Interviewer: The target is the relaxosome protein TraY from Enterobacteriaceae.

Target sequence: MKRFGTRSATGKMVKLKLPVDVESLLIEASERSGRSRSFEAVIRLKDHLHRYPKFNRTSNVYGKSLVKYLTMRLDDETNKLLIAAKNRSGWCKTDEAADRVMDHLIKFPDFYNSEIYREATEQR

Starting binder: SNPLEEPSRAQLEEGLREAIANHRVYFAGARESGEFTPEQMERLRRFFERSIRRLRARIRELNQ

Backbone model:
């Protein structure tokens, strides 16, 4: 049975194509944080978009032969920020997201958002 | 390609070439940007070195 609702209201599914070495960084970070890989990527992307709205990398060169896919569910605000960012940079949406996640993992190997971390702990 | 999850020798060799090229281009861009602290630049260097080392090791295993 297909449920009817606003497709944009439930979040936007964005496929993230990561080189295996970047995925390894993400997995390692998610294991240390206790978050799922998808959630780790989403919160890092959201933080990166807010922290670096005009992130401009001159080259988006990633390996194409050894890649892994991960699906992110983005809320409307994050999706709008990502679209604005990709339009500014000229990259496609998925490449913009992957570049930002990689940059975030290098700059912040362990990302602790005290509000997010506190909420996850209290809601257990 | 192959339904097995192991990459072929050709895929590993292409991945190695890509990793080497990516290290050179990405590292130069990161240095030029000035956005990275020395510690972050060292983490980036180690990240690419680990990726290259792992790929070379896997290719060597195919020769045994």
């Amino acid at each position: 049975m297909k449920r009817f609702g606003t497709r944009s209201a439930t979040g936007k599914m964005v496929k993230l194509k990561l080189p295996v070495d970047v995925e390894s960084l993400l997995i390692e970070a998610s294991e240390r944080s206790g978050r799922s890989r998808s959630f780790e990527a989403v919160i890092r992307l959201k933080d990166h978009l807010h922290r670096y709205p005009k992130f401009n990398r001159t080259s988006n060169v990633y390996g194409k032969s050894l890649v892994k896919y991960l699906t992110m569910r983005l809320d409307d605000e994050t999706n709008k920020l990502l679209i604005a960012a990709k339009n500014r940079s000229g990259w496609c949406k998925t490449d913009e997201a992957a570049d930002r996640v990689m940059d975030h993992l290098i700059k912040f190997p362990d990302f602790y958002n005290s509000e997010i971390y506190r909420e996850a702990t209290e809601q257990r | 390609s192959n339904p097995l999850e192991e990459p072929s020798r050709a895929q590993l060799e292409e991945g190695l070439r890509e990793a080497i090229a990516n290290h050179r281009v990405y590292f130069a861009g990161a240095r030029e940007s000035g956005e990275f602290t020395p510690e972050q630049m060292e983490r980036l260097r180690r990240f690419f070195e680990r990726s290259i080392r792992r790929l070379r090791a896997r290719i060597r295993e195919l020769n045994q």

Designer: All structures and binding effects discussed here are computed predictions, not experimental measurements.

Interviewer: How does the first mutant, E18D+F47W, fare?

Designer: It is predicted to diminish binding. The binder's Glu18, in helix 1, hydrogen-bonds to the target's Lys64 and Ser65, while Phe47, in helix 2, lies against the target's Asp21, Val22, Leu25, Met102 and Ile106. Aspartate may be too short and tryptophan too bulky, but the mutant cannot be placed reliably and the effects are inseparable. The starting sequence remains the working design.

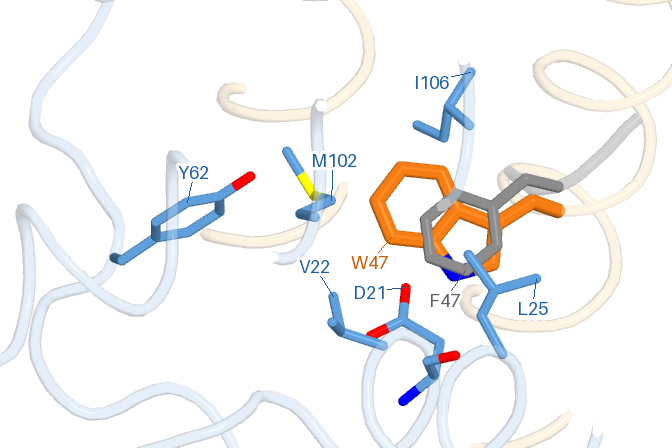
F47W is shown near target residues Val22, Leu25, Met102 and Ile106, with the old side chain gray, the new one orange and the target's residues blue. In every panel, a dashed line is a polar contact in that particular model; the description keeps to bonds found in a majority of the models.

Interviewer: What about A30Q+E35D?

Designer: This pair is predicted to be strongly damaging. Ala30, in binder helix 1, only grazes the target's Arg57, whereas Glu35, in the loop between the helices, forms salt bridges with the target's Arg57 and Lys107. Aspartate keeps the charge but may lack the reach, and glutamine could crowd Arg57. There is no dependable complex to settle it, and both are dropped.

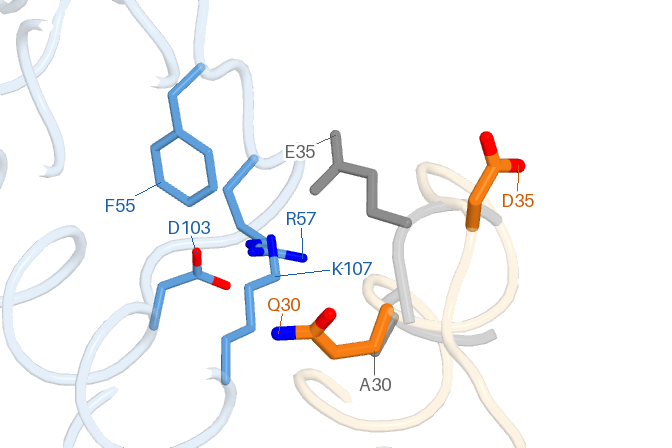
A30Q+E35D is laid onto the working design's pose near target residues Arg57, Asp103 and Lys107.

Interviewer: What does Y26L do?

Designer: Predicted affinity is much lower, so the tyrosine stays. From binder helix 1, Tyr26 rests against the target's Arg57 and Met102 and hydrogen-bonds to its Asp99. The mutant's placement is uncertain, but leucine has neither the broad ring nor the hydroxyl, which suggests that hydrophobicity alone is insufficient at this partly polar site.

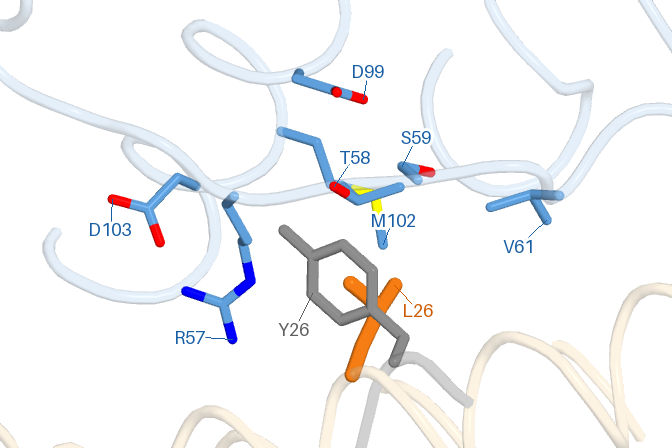
Y26L is shown with target residues Arg57, Asp99, Met102 and Asp103.

Interviewer: And F47L?

Designer: It is computed to be unfavorable and is set aside. The binder's Phe47 spans target helices, reaching Val22 and Leu25 on one side and Met102 and Ile106 on the other. Leucine suits that oily surface chemically but probably covers too little of it, although no trustworthy structure shows where it would sit.

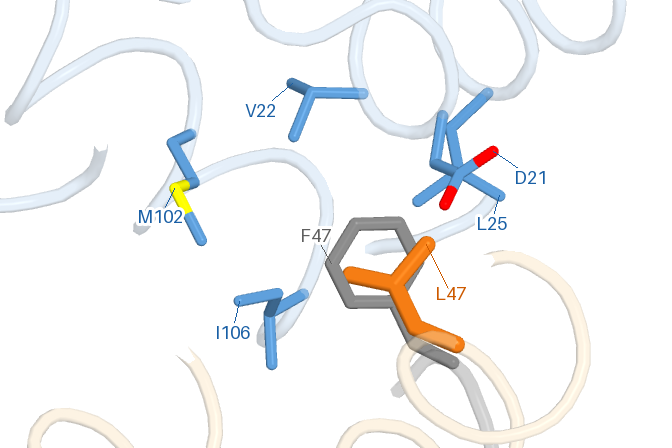
F47L appears among target residues Asp21, Val22, Leu25, Met102 and Ile106.

Interviewer: How does L44R compare with the working design?

Designer: It is predicted to be highly deleterious. Leu44, in binder helix 2, makes a hydrophobic contact with the target's Ile106, and with arginine no clear binding mode emerges. A likely reason is the cost of pulling a charged group out of water to sit beside a nonpolar side chain. Leu44 is retained.

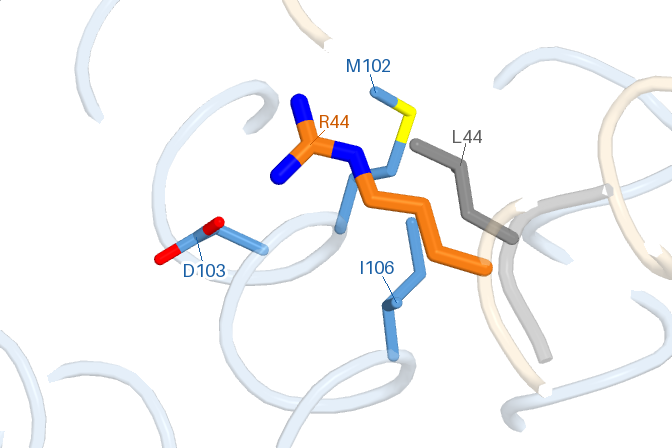
L44R is shown beside target residues Met102, Asp103 and Ile106.

Interviewer: What happens with Q40F+F48R?

Designer: Together they are predicted to diminish binding sharply, and neither is kept. In binder helix 2, Gln40 hydrogen-bonds to the backbone of the target's Lys107, and Phe48 touches the target's Met102. A phenylalanine side chain cannot make that hydrogen bond, and arginine brings charge to a hydrophobic contact. Either could matter, and the new contacts are unresolved.

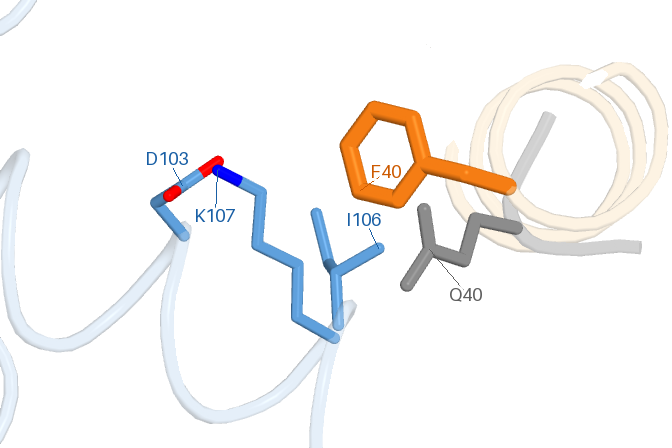
Q40F is shown with target residues Asp103, Ile106 and Lys107.

Interviewer: And G15Q+A30D, both in helix 1?

Designer: They are computed to be very unfavorable. The backbone of the binder's Gly15 hydrogen-bonds to the target's Ser65, a close approach that glutamine might obstruct. Aspartate at position 30 could in principle pair with the target's Arg57, but no credible complex supports that. The loss cannot be assigned to either substitution, and the working design stands.

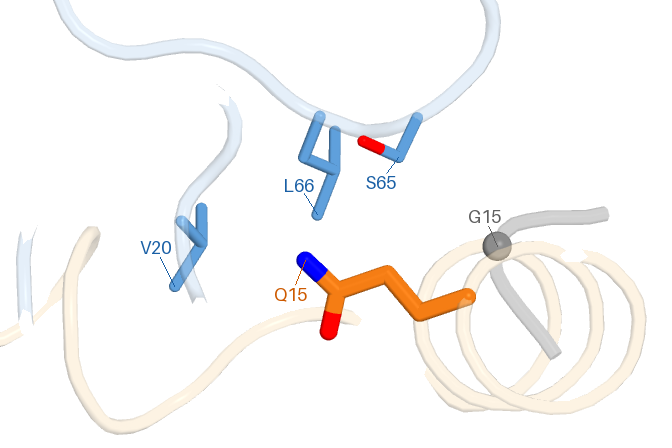
G15Q appears near target residues Val20, Ser65 and Leu66.

Interviewer: What is the result for R43H?

Designer: Predicted affinity is far lower, so it is discarded. Arg43, in binder helix 2, hydrogen-bonds to the backbone of the target's Ile106 and leans on its Pro109. Histidine is shorter and mostly uncharged, so it may miss that backbone, though the mutant's geometry is too uncertain to confirm this.

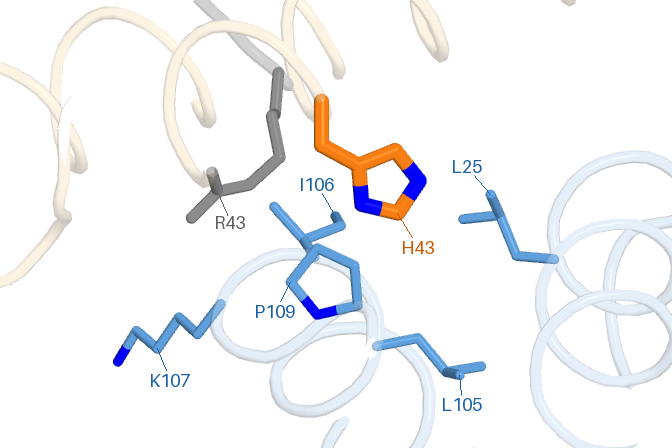
R43H is shown with target residues Ile106, Lys107 and Pro109.

Interviewer: How about F36K+F47H?

Designer: This mutant is predicted to be severely damaging and is not carried forward. Phe36, in the binder's connecting loop, lies along the target's Lys107, where a lysine could be repelled. Histidine at binder position 47 offers a smaller, more polar ring to a largely hydrophobic patch. Both explanations are inferences, since the binder finds no well-defined position.

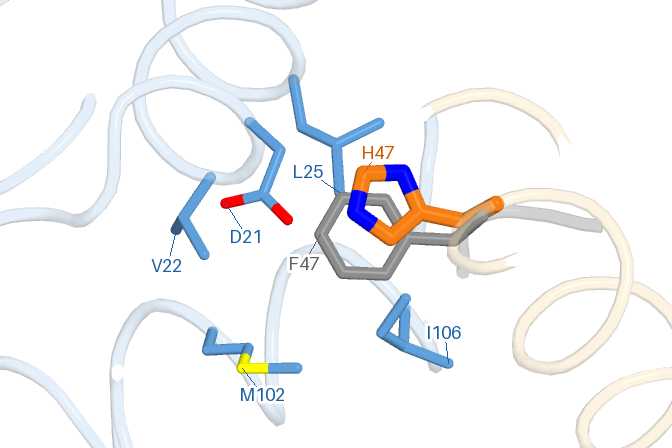
F47H is laid onto the working design's pose among target residues Val22, Leu25, Met102 and Ile106.

Interviewer: What comes of R43P+L44A?

Designer: The pair is predicted to be deleterious and is dropped. Pro43 and Ala44 only brush the target's Ile106, giving up the arginine's hydrogen bond and the leucine's packing. The binder's Tyr26 and Phe47 also lose contact with the target's Met102, and proline may strain the helix. The contacts do not explain why this costs less than R43H alone.

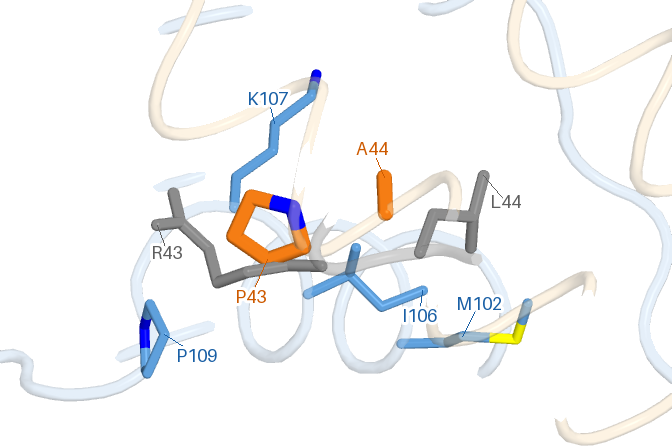
R43P+L44A is shown with target residues Met102, Ile106, Lys107 and Pro109.

Interviewer: And R43K+S51A?

Designer: It is predicted to diminish binding greatly, with no reliable arrangement of the complex. Lysine preserves the charge of the binder's Arg43 but may not reproduce its hydrogen bond to the target backbone. Farther along helix 2, alanine removes the hydroxyl that Ser51 offers the target's Asp21. Their shares of the loss are unknown, and both original residues stay.

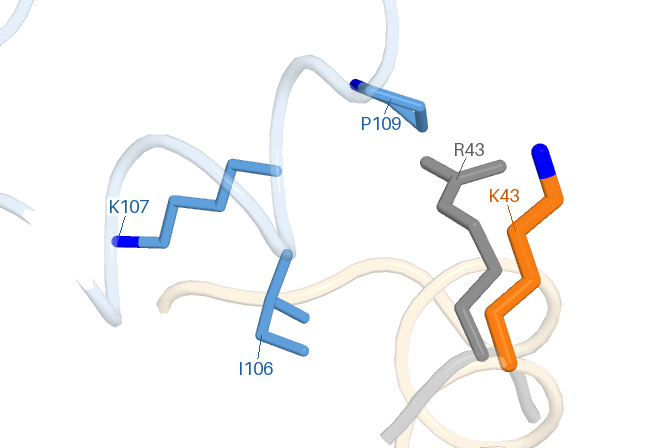
R43K is laid onto the working design's pose beside target residues Ile106, Lys107 and Pro109.

Interviewer: What does N22Y do?

Designer: It is predicted to be neutral. Asn22, in binder helix 1, touches the target's Val61, and tyrosine extends that contact to Ser59, Tyr62 and Met102. The binder's Leu12 also meets the target's Leu66, and its Tyr26 gains a hydrogen bond to the target's Asp103. The broader contact brings no evident predicted gain, so the working design keeps Asn22.

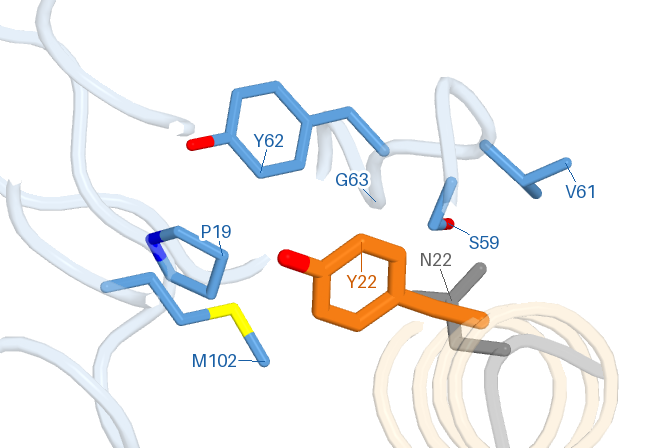
N22Y appears with target residues Ser59, Val61, Tyr62 and Met102.

Interviewer: How does F36I+L44R turn out?

Designer: It is computed to be strongly unfavorable and is rejected. Isoleucine removes the binder's ring beside the target's Lys107, while arginine again replaces the leucine facing the target's Ile106. The new contacts cannot be determined. Because L44R alone carries a large predicted penalty, this says little about Ile36.

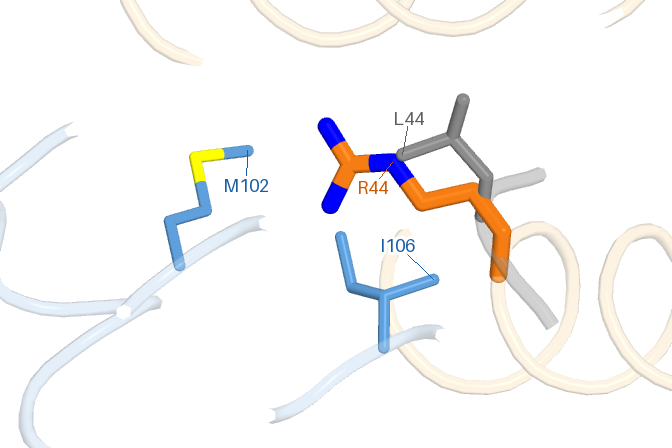
L44R is shown near target residues Met102 and Ile106.

Interviewer: What about L44Y+S51N?

Designer: Predicted affinity is much lower, and neither substitution is adopted. Tyrosine may be too large or polar for the spot where the binder's Leu44 meets the target's Ile106. Asparagine can hydrogen-bond, but may fit against the target's Asp21 less neatly than the small Ser51. Without a convincing bound structure, both remain conjectures.

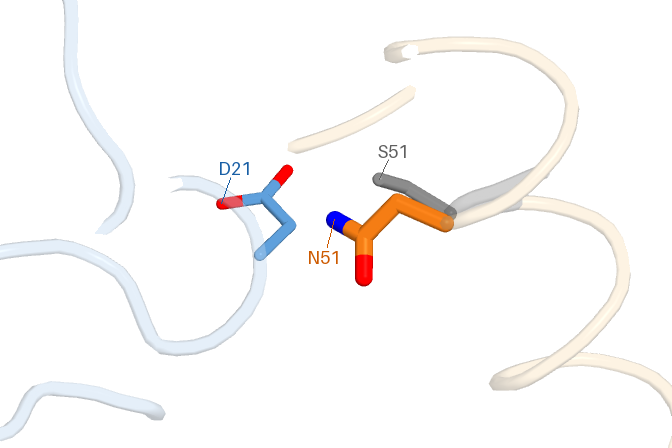
S51N is laid onto the working design's pose next to target residue Asp21.

Interviewer: And F36W+L55I?

Designer: This pair is predicted to boost binding. Where the binder's Phe36 contacts the target's Lys107, the larger Trp36 also reaches Ile106. In binder helix 2, Ile55 settles against the target's Leu66, which Leu55 only skims. Fuller hydrophobic packing is a plausible cause, though neither substitution is isolated. The extra contacts of the binder's Leu12 and Tyr26 seen with the neutral N22Y reappear, so they probably do not explain the gain alone. Both substitutions enter the working design.

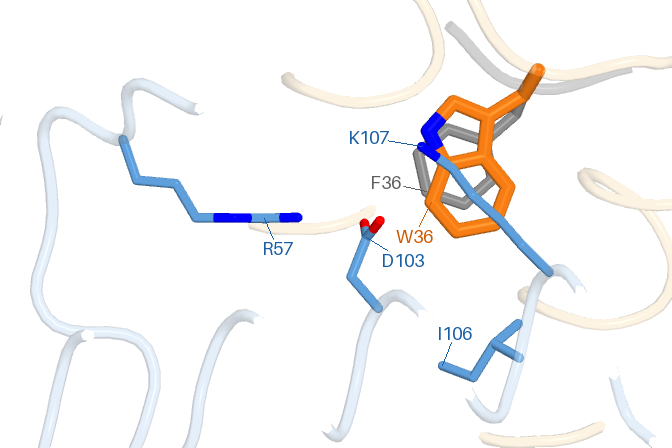
F36W is shown with target residues Arg57, Asp103, Ile106 and Lys107.

Interviewer: On that background, what does P7F+E14A do?

Designer: It is predicted to be highly advantageous. Pro7, in the binder's N-terminal loop, touches the target's Leu66, and Phe7 adds the target's Lys68, whose long hydrocarbon stem can suit a ring. In helix 1, Ala14 largely gives up the contact of Glu14 with the target's Ser65. Meanwhile, the binder's Pro3 and Leu4 meet the target's Val20, and its Glu6 forms a salt bridge with Lys68. Closer engagement of the whole loop may account for the gain, but the credit belongs to the pair, and both are carried forward.

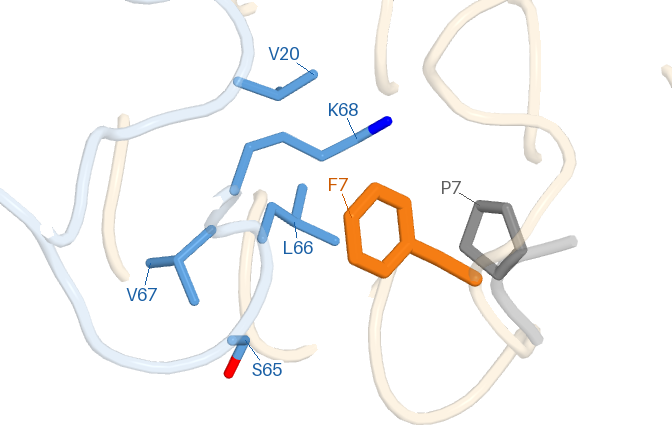
P7F appears near target residues Val20, Leu66 and Lys68.

Interviewer: What is the effect of N22G?

Designer: It is predicted to be beneficial and joins the working design. Beforehand, the binder's Asn22 hydrogen-bonds to the backbone of the target's Asn60 and Val61, whereas Gly22 makes only glancing contact with Val61 and Tyr62. However, the binder's Tyr26 now packs against the target's Tyr62, and its Glu18 shifts from the target's Gly63 to Lys64 and Ser65. Glycine may let this target loop settle differently. Simple relief of crowding is doubtful, since the bulky tyrosine is predicted to be tolerated on the earlier background.

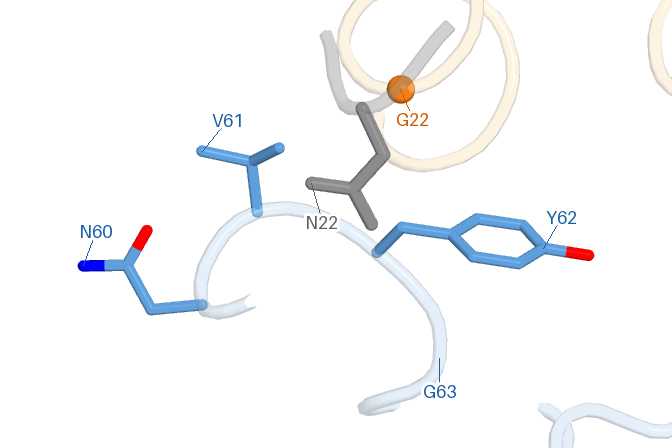
N22G is shown with target residues Asn60, Val61, Tyr62 and Gly63.

Interviewer: Which design ranks highest overall?

Designer: The one carrying P7F+E14A+N22G+F36W+L55I, whose predicted affinity is far higher than that of the starting binder and whose interface is modelled with confidence.

Its sequence is: SNPLEEFSRAQLEAGLREAIAGHRVYFAGARESGEWTPEQMERLRRFFERSIRRIRARIRELNQ

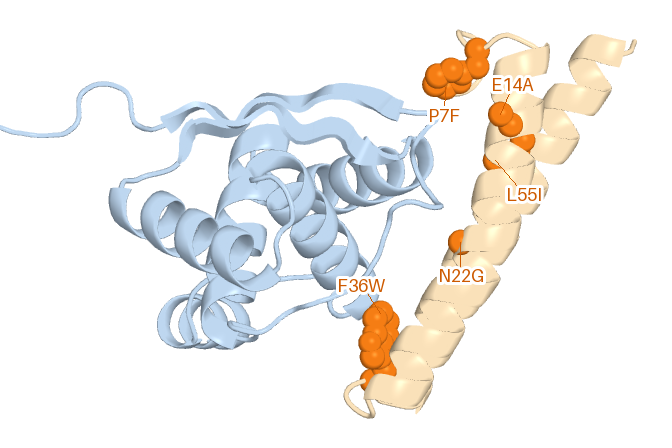
The final complex is shown with the target pale blue, the binder pale orange and the side chains that differ from the start as orange spheres.

Interviewer: What does this target want from a binder?

Designer: The predictions favor an aromatic and hydrophobic center, with the binder's Tyr26, Leu44, Phe47 and Phe48 covering the patch around the target's Tyr62, Met102 and Ile106. Single substitutions support tyrosine at 26, arginine at 43, leucine at 44 and phenylalanine at 47.

Around that center, they favor polar side chains of suitable reach: Glu18 for the target's Lys64 and Ser65, Gln40 and Arg43 for the target backbone around Lys107, and Ser51 for the target's Asp21. At the edges, they favor Trp36 with Ile55, Phe7 with Ala14, and glycine at 22. Much of this evidence comes from paired substitutions, so individual preferences are less certain.

They disfavor arginine at 44, leucine in place of the rings at 26 or 47, and histidine at 43. More tentatively, they argue against positive charge at 36 or 48, shortening Glu18 or Glu35, and adding bulk at Gly15.